A tryptophan on a β-strand stands out in this site on the YdbL-like protein DUF1318 from Desulfotignum, surrounded by a tyrosine, valines and aspartates on nearby strands and loops. The binder is a nanobody (VHH). Nothing here has been tested at the bench: structures and binding outcomes alike are a model's predictions.

Target sequence, which may be one domain of the protein: MRIKQWALYTIIGIAAVLTLADSVPAQGIKERMKERLPVIAQLKTQGIVGENNRGYLDFVGNEKTHEALIAQENQDRKTVYAHIAKQQNTSLSVVEKNRALQLIERAAPGTYVQMPDGTWVQK

Starting nanobody: QVQLVESGGGLVQAGDSLRLSCAASGRTSGILTMGWFRQAPGKERERVASILLNNGNTDYADSVKGRFTISRDNAKRTLYLQMNTLKPEDTAVYYCAARFSVLDIYWGQGTQVTVSS

Computed backbone of the complex, before any changes:
């Protein structure tokens, strides 16, 4: 049943995050997140960072490079999630968990992801 | 295959501490995450704590954060759970787990922890 429950969560959150990014008054957030995408993809491929079960990046290897970039990305993600939670009249934690399921589903093969049960796997 | 054997459970009073151990033997190479889960009567098994073996990063359930500490002795192939300030709601069978992949997770037999008020 855990696979079915995991799959159900992945459908809900995709459109809401993208729509919110467009509606947030800080255009800098959308632009900063876009600019970080290639670096974050490289860090994921190198096994330096992965996607945790709350929708944030965590370090998963011994190396901790680009710490400031990762911290800024996570701060921007939290701002976006908080805005979605307010618009949907729900808690931040619900938005975080739903986004985590989307990121886990969308993650490229070889990406480290934290499953809802708190354990990590490499896709 | 990996074999996981838990020990250290027992009956204690609220406020007491316990330390659980999980001895891992057999094939341990390739384990990505180890963790402790628990199951109370009539409830689903839930995560208590986990540790990512690559870098030692830990994750805790909100209900135990600040009271429980997961750690690992790599030389002894042993996973620990230090449980402080125990509450009656911590009463459960505690299971050690080792995850290799999405489909490959192994469990110990469990050890009973009972906390009386």
């Amino acid at each position: 049943m855990r696979i079915k429950q995991w799959a159900l969560y992945t459908i809900i959150g995709i459109a809401a995050v993208l729509t919110l990014a467009d509606s947030v008054p800080a255009q800098g957030i959308k632009e900063r997140m876009k600019e970080r995408l290639p670096v974050i993809a490289q860090l994921k491929t190198q096994g330096i960072v992965g996607e945790n079960n709350r929708g944030y990046l965590d370090f998963v290897g011994n190396e901790k490079t680009h710490e400031a970039l990762i911290a800024q990305e996570n701060q921007d993600r939290k701002t976006v999630y908080a805005h979605i939670a307010k618009q949907q009249n729900t808690s931040l934690s619900v938005v975080e968990k739903n986004r985590a399921l989307q990121l886990i589903e969308r993650a490229a093969p070889g990406t480290y992801v934290q499953m809802p049960d708190g354990t990590w796997v490499q896709k | 295959q990996v074999q996981l054997v838990e020990s250290g459970g027992g009956l204690v009073q609220a406020g007491d501490s316990l330390r659980l151990s999980c001895a891992a033997s057999g094939r341990t190479s390739g384990i990505l995450t180890m963790g402790w889960f628990r199951q109370a009567p009539g409830k689903e098994r839930e995560r208590v704590a986990s540790i990512l073996l690559n870098n030692g990063n830990t994750d805790y359930a909100d209900s135990v954060k600040g009271r429980f500490t997961i750690s690992r002795d790599n030389a002894k192939r042993t996973l620990y759970l230090q449980m402080n300030t125990l509450k009656p709601e911590d009463t459960a069978v505690y299971y050690c787990a080792a995850r290799f992949s999405v489909l490959d997770i192994y469990w110990g037999q469990g050890t009973q922890v009972t906390v009386s008020s």

Numbering runs sequentially along each chain and follows no antibody scheme. Each round makes one mutation in the current lead, which at first is the starting nanobody.

## Round 1: Leu52Thr

Leu52Thr, in CDR2, ranks far lower than the current lead. The leucine rests against target Val60 and Trp120, and with threonine the model finds no reliable placement for the nanobody. A shorter, more polar side chain probably cannot cover this hydrophobic patch.

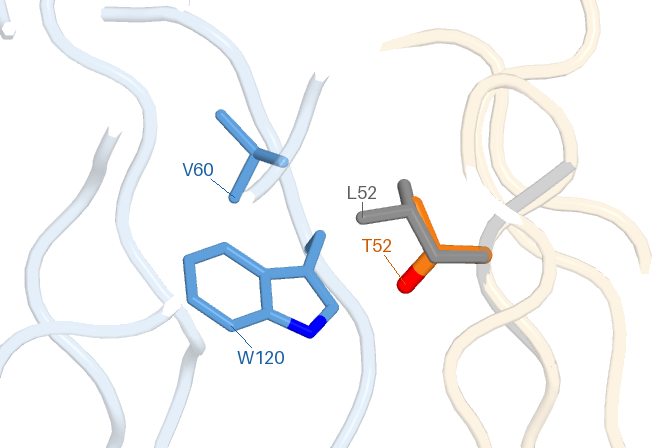
Leu52Thr on the earlier pose near target Val60 and Trp120, with the old side chain gray, the new one orange and target residues blue. Only one of the repeated predictions is pictured each time, with dashes for its possible hydrogen bonds; the text follows the consensus of the predictions, so the two can differ.

## Round 2: Asn54Phe

Asn54Phe is predicted to impair binding severely. This CDR2 asparagine hydrogen-bonds to the backbone of target Val60, in a loop. Phenylalanine has no polar group to do the same and needs more room, which may be why the modelled complex becomes uncertain.

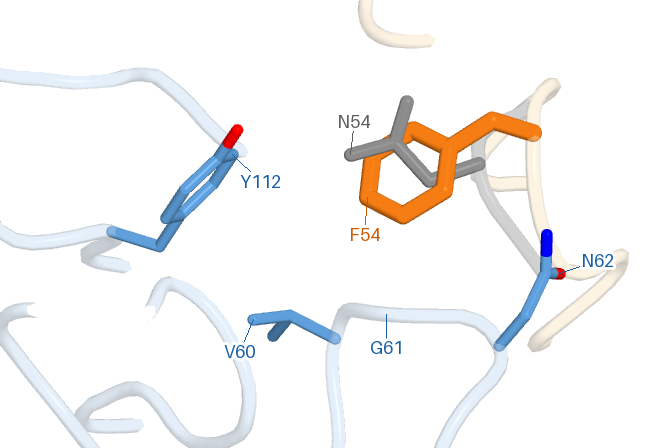
Asn54Phe on the earlier pose, with target Val60, Gly61, Asn62 and Tyr112.

## Round 3: Leu52Ile

Leu52Ile is strongly disfavored by the calculation. Leucine's contacts with target Val60 and Trp120 give way to no dependable binding mode, although isoleucine is just as large and hydrophobic. Like threonine, it branches at the β-carbon, so shape seems to matter here beyond greasiness.

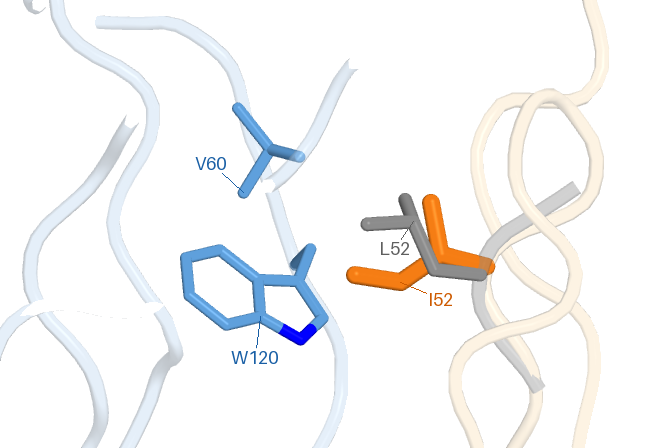
Leu52Ile on the earlier pose, with target Val60 and Trp120.

## Round 4: Arg99Lys

Arg99Lys, in CDR3, gives a much poorer predicted binder. The arginine forms a salt bridge with target Asp117, hydrogen-bonds to Thr119 and lies along Thr119 and Val121. Lysine keeps the charge, yet the variant cannot be placed with confidence. The flat guanidinium group, able to donate hydrogen bonds in several directions, is probably what is missed.

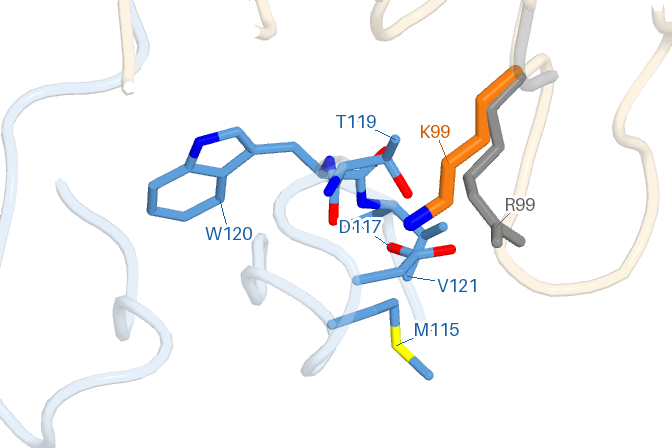
Arg99Lys on the earlier pose, with target Met115, Asp117, Thr119, Trp120 and Val121.

## Round 5: Arg99Gln

With Arg99Gln, the nanobody is expected to be a far weaker binder. Glutamine can hydrogen-bond, but it is shorter and neutral, so it cannot replace the salt bridge to target Asp117. No trustworthy complex emerges. Together with lysine, it suggests a need for arginine's charge, reach and geometry combined.

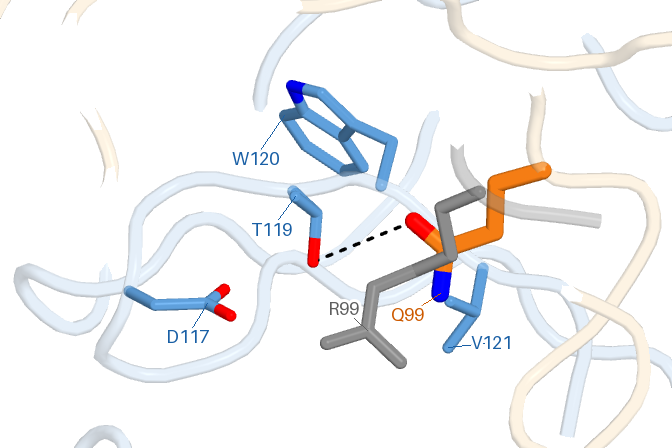
Arg99Gln, with target Asp117, Thr119, Trp120 and Val121.

## Round 6: Asn55Tyr

The calculation heavily disfavors Asn55Tyr. In CDR2, the asparagine hydrogen-bonds to the backbone of target Phe59 and Gly61 and touches Val60. The tyrosine variant has no settled position on the target, plausibly because a large ring cannot mimic a compact amide held close to the main chain.

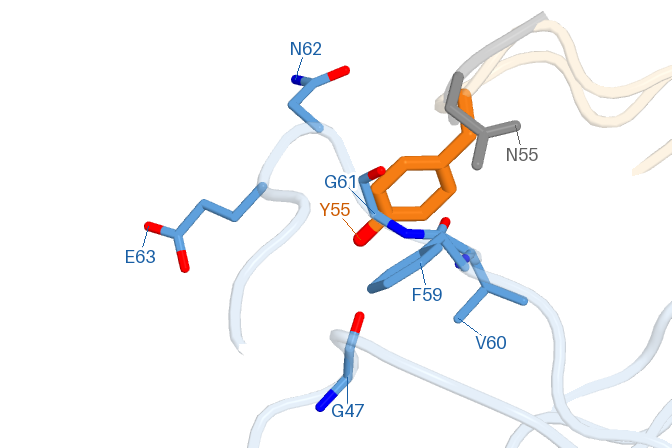
Asn55Tyr on the earlier pose, with target Phe59, Val60, Gly61 and their neighbors.

## Round 7: Ser50Tyr

Ser50Tyr ranks well below the current lead, a large drop. The serine, in CDR2, hydrogen-bonds to the backbone of target Gly118. With tyrosine the docking is unresolved, and its long, rigid side chain may simply not fit there.

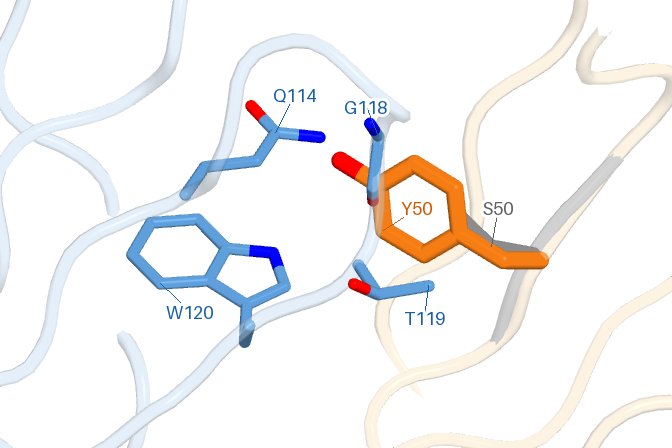
Ser50Tyr on the earlier pose, with target Gln114, Gly118, Thr119 and Trp120.

## Round 8: Asn54Ser

Asn54Ser is a poorer predicted binder, though the drop is smaller than with phenylalanine. Serine remains polar but may be too short to reproduce asparagine's hydrogen bond to the target Val60 backbone. The variant's placement is doubtful, so its contacts cannot confirm this.

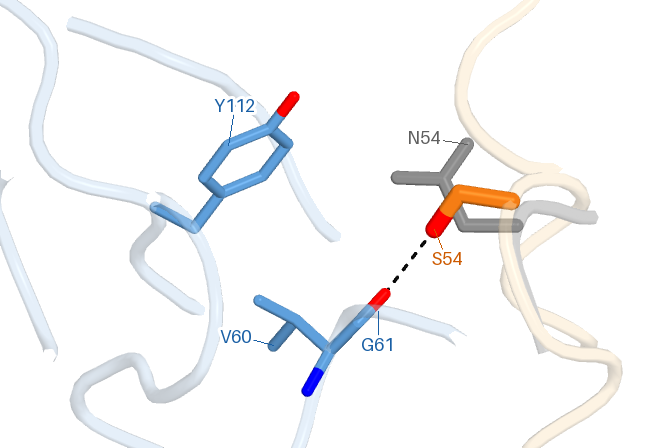
Asn54Ser, with target Val60, Gly61 and Tyr112.

## Round 9: Val102Trp

A large loss of binding is predicted for Val102Trp. The CDR3 valine makes a nonpolar contact with target Val121. Tryptophan offers more hydrophobic surface but yields no convincing complex, which suggests too little space for an indole ring.

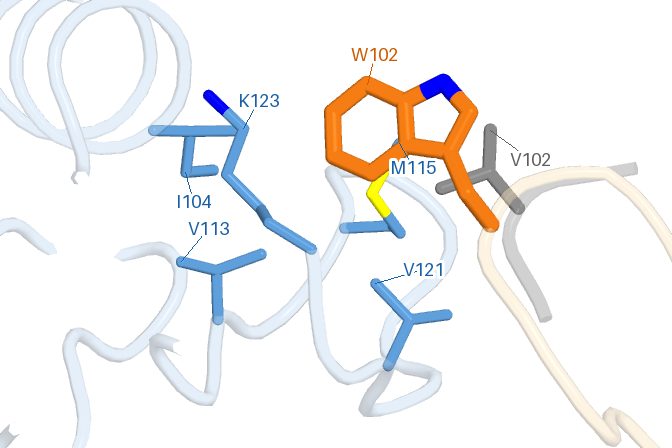
Val102Trp on the earlier pose, with target Ile104, Val113, Met115, Val121 and Lys123.

## Round 10: Ser50His

Ser50His ranks about level with the current lead and is not kept. In place of serine's bond to target Gly118, histidine lies against Thr119 and Trp120 and hydrogen-bonds to the Trp120 backbone.

The nanobody shifts as well. Its Arg47 gains a bond to the target Gly118 backbone and contact with Thr119, and its Leu52 reaches target Tyr112. Meanwhile, binder Leu32 leaves target Tyr112 and Trp120, and binder Thr33 stops resting on target Thr119. Gains and losses appear to cancel, so a ring smaller than tyrosine's can be accommodated, but to no advantage.

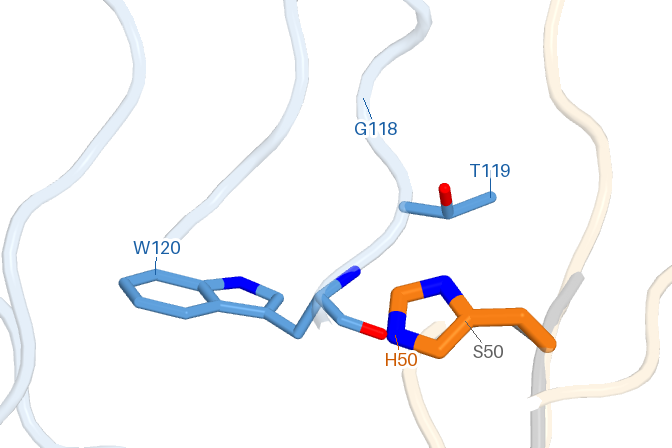
Ser50His, with the old binder laid onto the new pose beside target Gly118, Thr119 and Trp120.

## Round 11: Leu32Ile

Leu32Ile, in CDR1, is predicted to improve binding and becomes the current lead. Leucine touches target Tyr112, Trp120 and Val121. Isoleucine keeps Trp120 and Val121 but gives up Tyr112, while binder Asn55 gains packing against target Gly61. These contacts do not clearly explain the gain, though the branched side chain may seat the loop better.

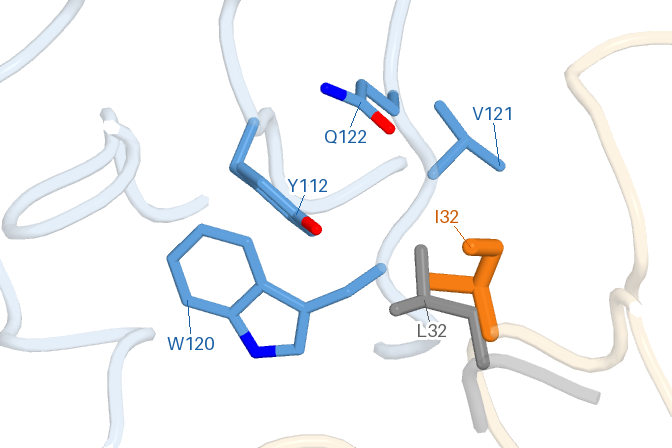
Leu32Ile, with target Tyr112, Trp120, Val121 and Gln122.

## Round 12: Asn57Arg

Asn57Arg is expected to be a much stronger binder and takes over as the current lead. The CDR2 asparagine offers only a hydrogen bond to the target Phe59 backbone. Arginine preserves that bond, adds a salt bridge to target Asp58 and lies against Trp120. A long cationic side chain suits a spot where a carboxylate and an aromatic ring sit close together, and this likely drives the gain.

Elsewhere, binder Leu52 picks up target Tyr112, and binder Ile32 loses target Trp120. At target Gly118, binder Arg47 exchanges packing for a backbone hydrogen bond, while binder Ser50 loses its own.

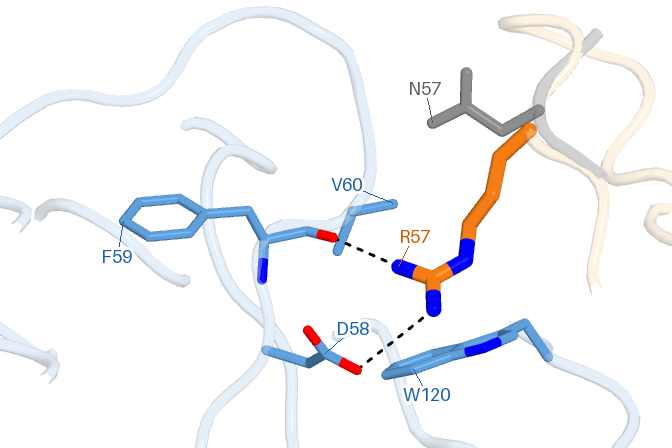
Asn57Arg, with the old binder laid onto the new pose beside target Asp58, Phe59, Val60 and Trp120.

## Round 13: Thr33Trp

Thr33Trp is predicted to impair binding greatly. This CDR1 threonine sits against target Thr119 and hydrogen-bonds to the Trp120 backbone. With tryptophan, the model cannot settle on a complex. The bulky ring probably prevents the close approach to the strand that such a bond requires.

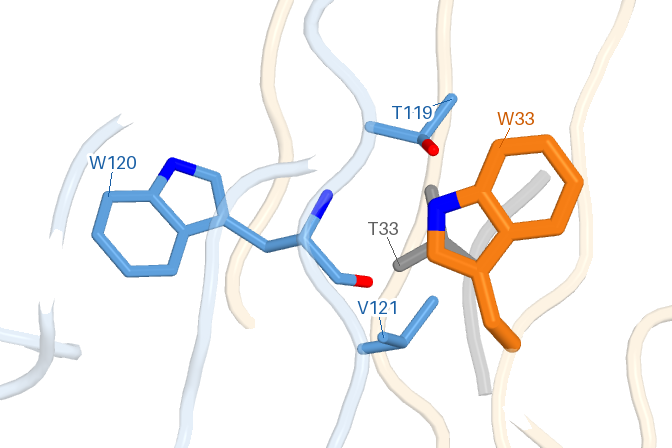
Thr33Trp, with target Thr119, Trp120 and Val121.

## Round 14: Leu103Arg

The calculation favors Leu103Arg, which is carried forward in the current lead. Neither leucine nor arginine at this CDR3 position keeps a consistent contact with the target, so the contacts leave the result unexplained. An indirect effect on loop shape or overall charge is possible.

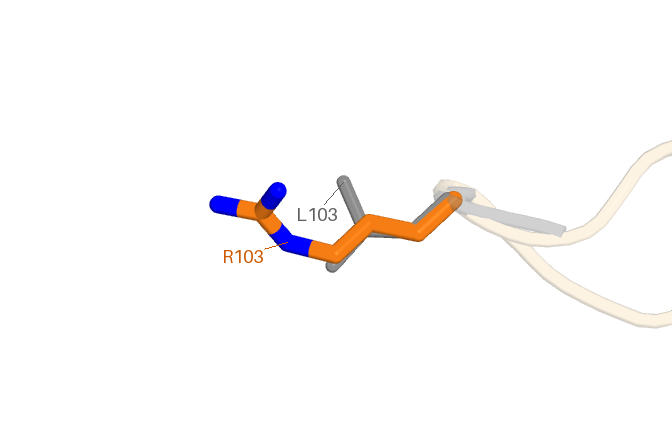
Leu103Arg, with no target residue close enough to be drawn.

## Round 15: Ser50Ala

Ser50Ala leaves predicted binding essentially unchanged, and the current lead stays. By now the serine only grazes target Gly118 and Thr119, and alanine just brushes Thr119. With the earlier hydrogen bond already gone, the hydroxyl seems dispensable.

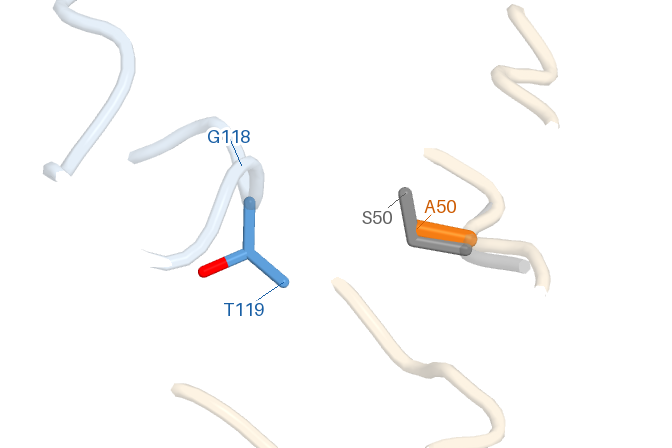
Ser50Ala, with target Gly118 and Thr119.

## Round 16: Ser101Val

Ser101Val ranks far lower than the current lead. The CDR3 serine only skims target Val121, and valine makes no lasting target contact. Changes appear in CDR2 instead: Leu52 gains target Trp120, Asn54 gains contact with target Tyr112 and a hydrogen bond to Gln122, and Asn55 loses its bond to the target Val60 backbone. These changes do not readily account for so large a drop. Valine may distort CDR3 and so tilt the nanobody.

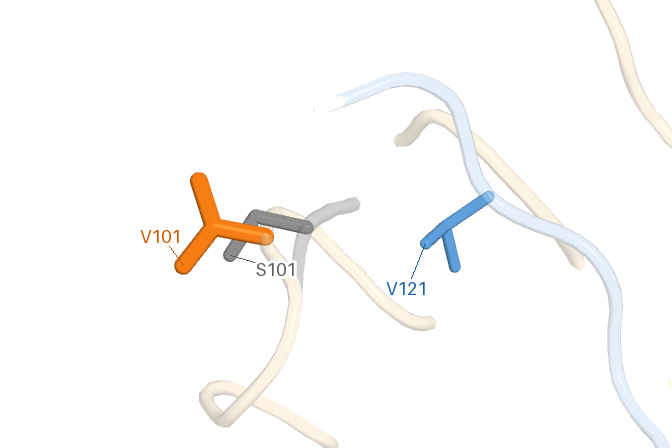
Ser101Val, with target Val121.

## The resulting design

The best design overall is the round 14 lead, carrying Leu32Ile, Asn57Arg and Leu103Arg. It ranks far higher than the starting nanobody, and its interface is modelled with confidence.

Final nanobody: QVQLVESGGGLVQAGDSLRLSCAASGRTSGIITMGWFRQAPGKERERVASILLNNGRTDYADSVKGRFTISRDNAKRTLYLQMNTLKPEDTAVYYCAARFSVRDIYWGQGTQVTVSS

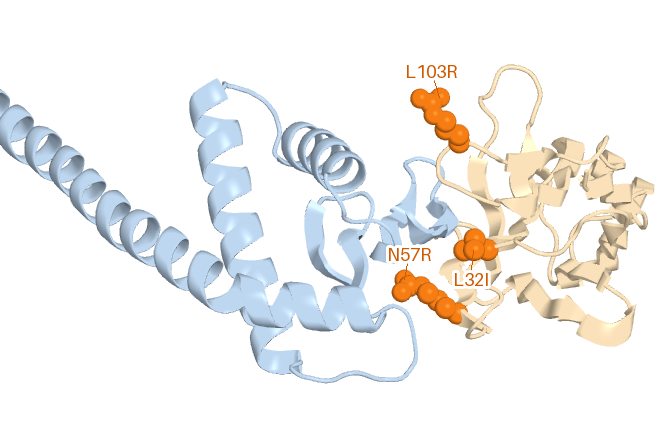
The whole final complex, with the target pale blue, the binder pale orange and the side chains that differ from the start as orange spheres.

## What this target wants

The predictions favor arginines paired with the site's aspartates. Binder Arg57 bridges to target Asp58, bonds to the Phe59 backbone and leans on Trp120. Binder Arg99 bridges to target Asp117, bonds to Thr119 and lies against Met115 and Val121; neither lysine nor glutamine substitutes for it.

Compact polar side chains are favored along the target's exposed strand and loop. In the final model, binder Thr33 bonds to the target Trp120 backbone, binder Asn55 to the target Val60 backbone, and binder Asn54 to target Tyr112. From the framework, Phe37 rests on target Asp117 and Thr119 and Arg47 bonds to the target Gly118 backbone, though neither is varied here.

The nonpolar contacts call for aliphatic side chains of the appropriate shape: binder Ile32 against target Val121, binder Leu52 against target Tyr112, and binder Val102 against target Met115. Binder position 50 tolerates serine, alanine or histidine, and arginine is preferred to leucine at 103 for reasons that remain unclear.

The calculation argues against the large aromatics tried at binder positions 33, 50, 54, 55 and 102, against shortening Asn54 to serine, and against β-branched replacements for Leu52 or Ser101.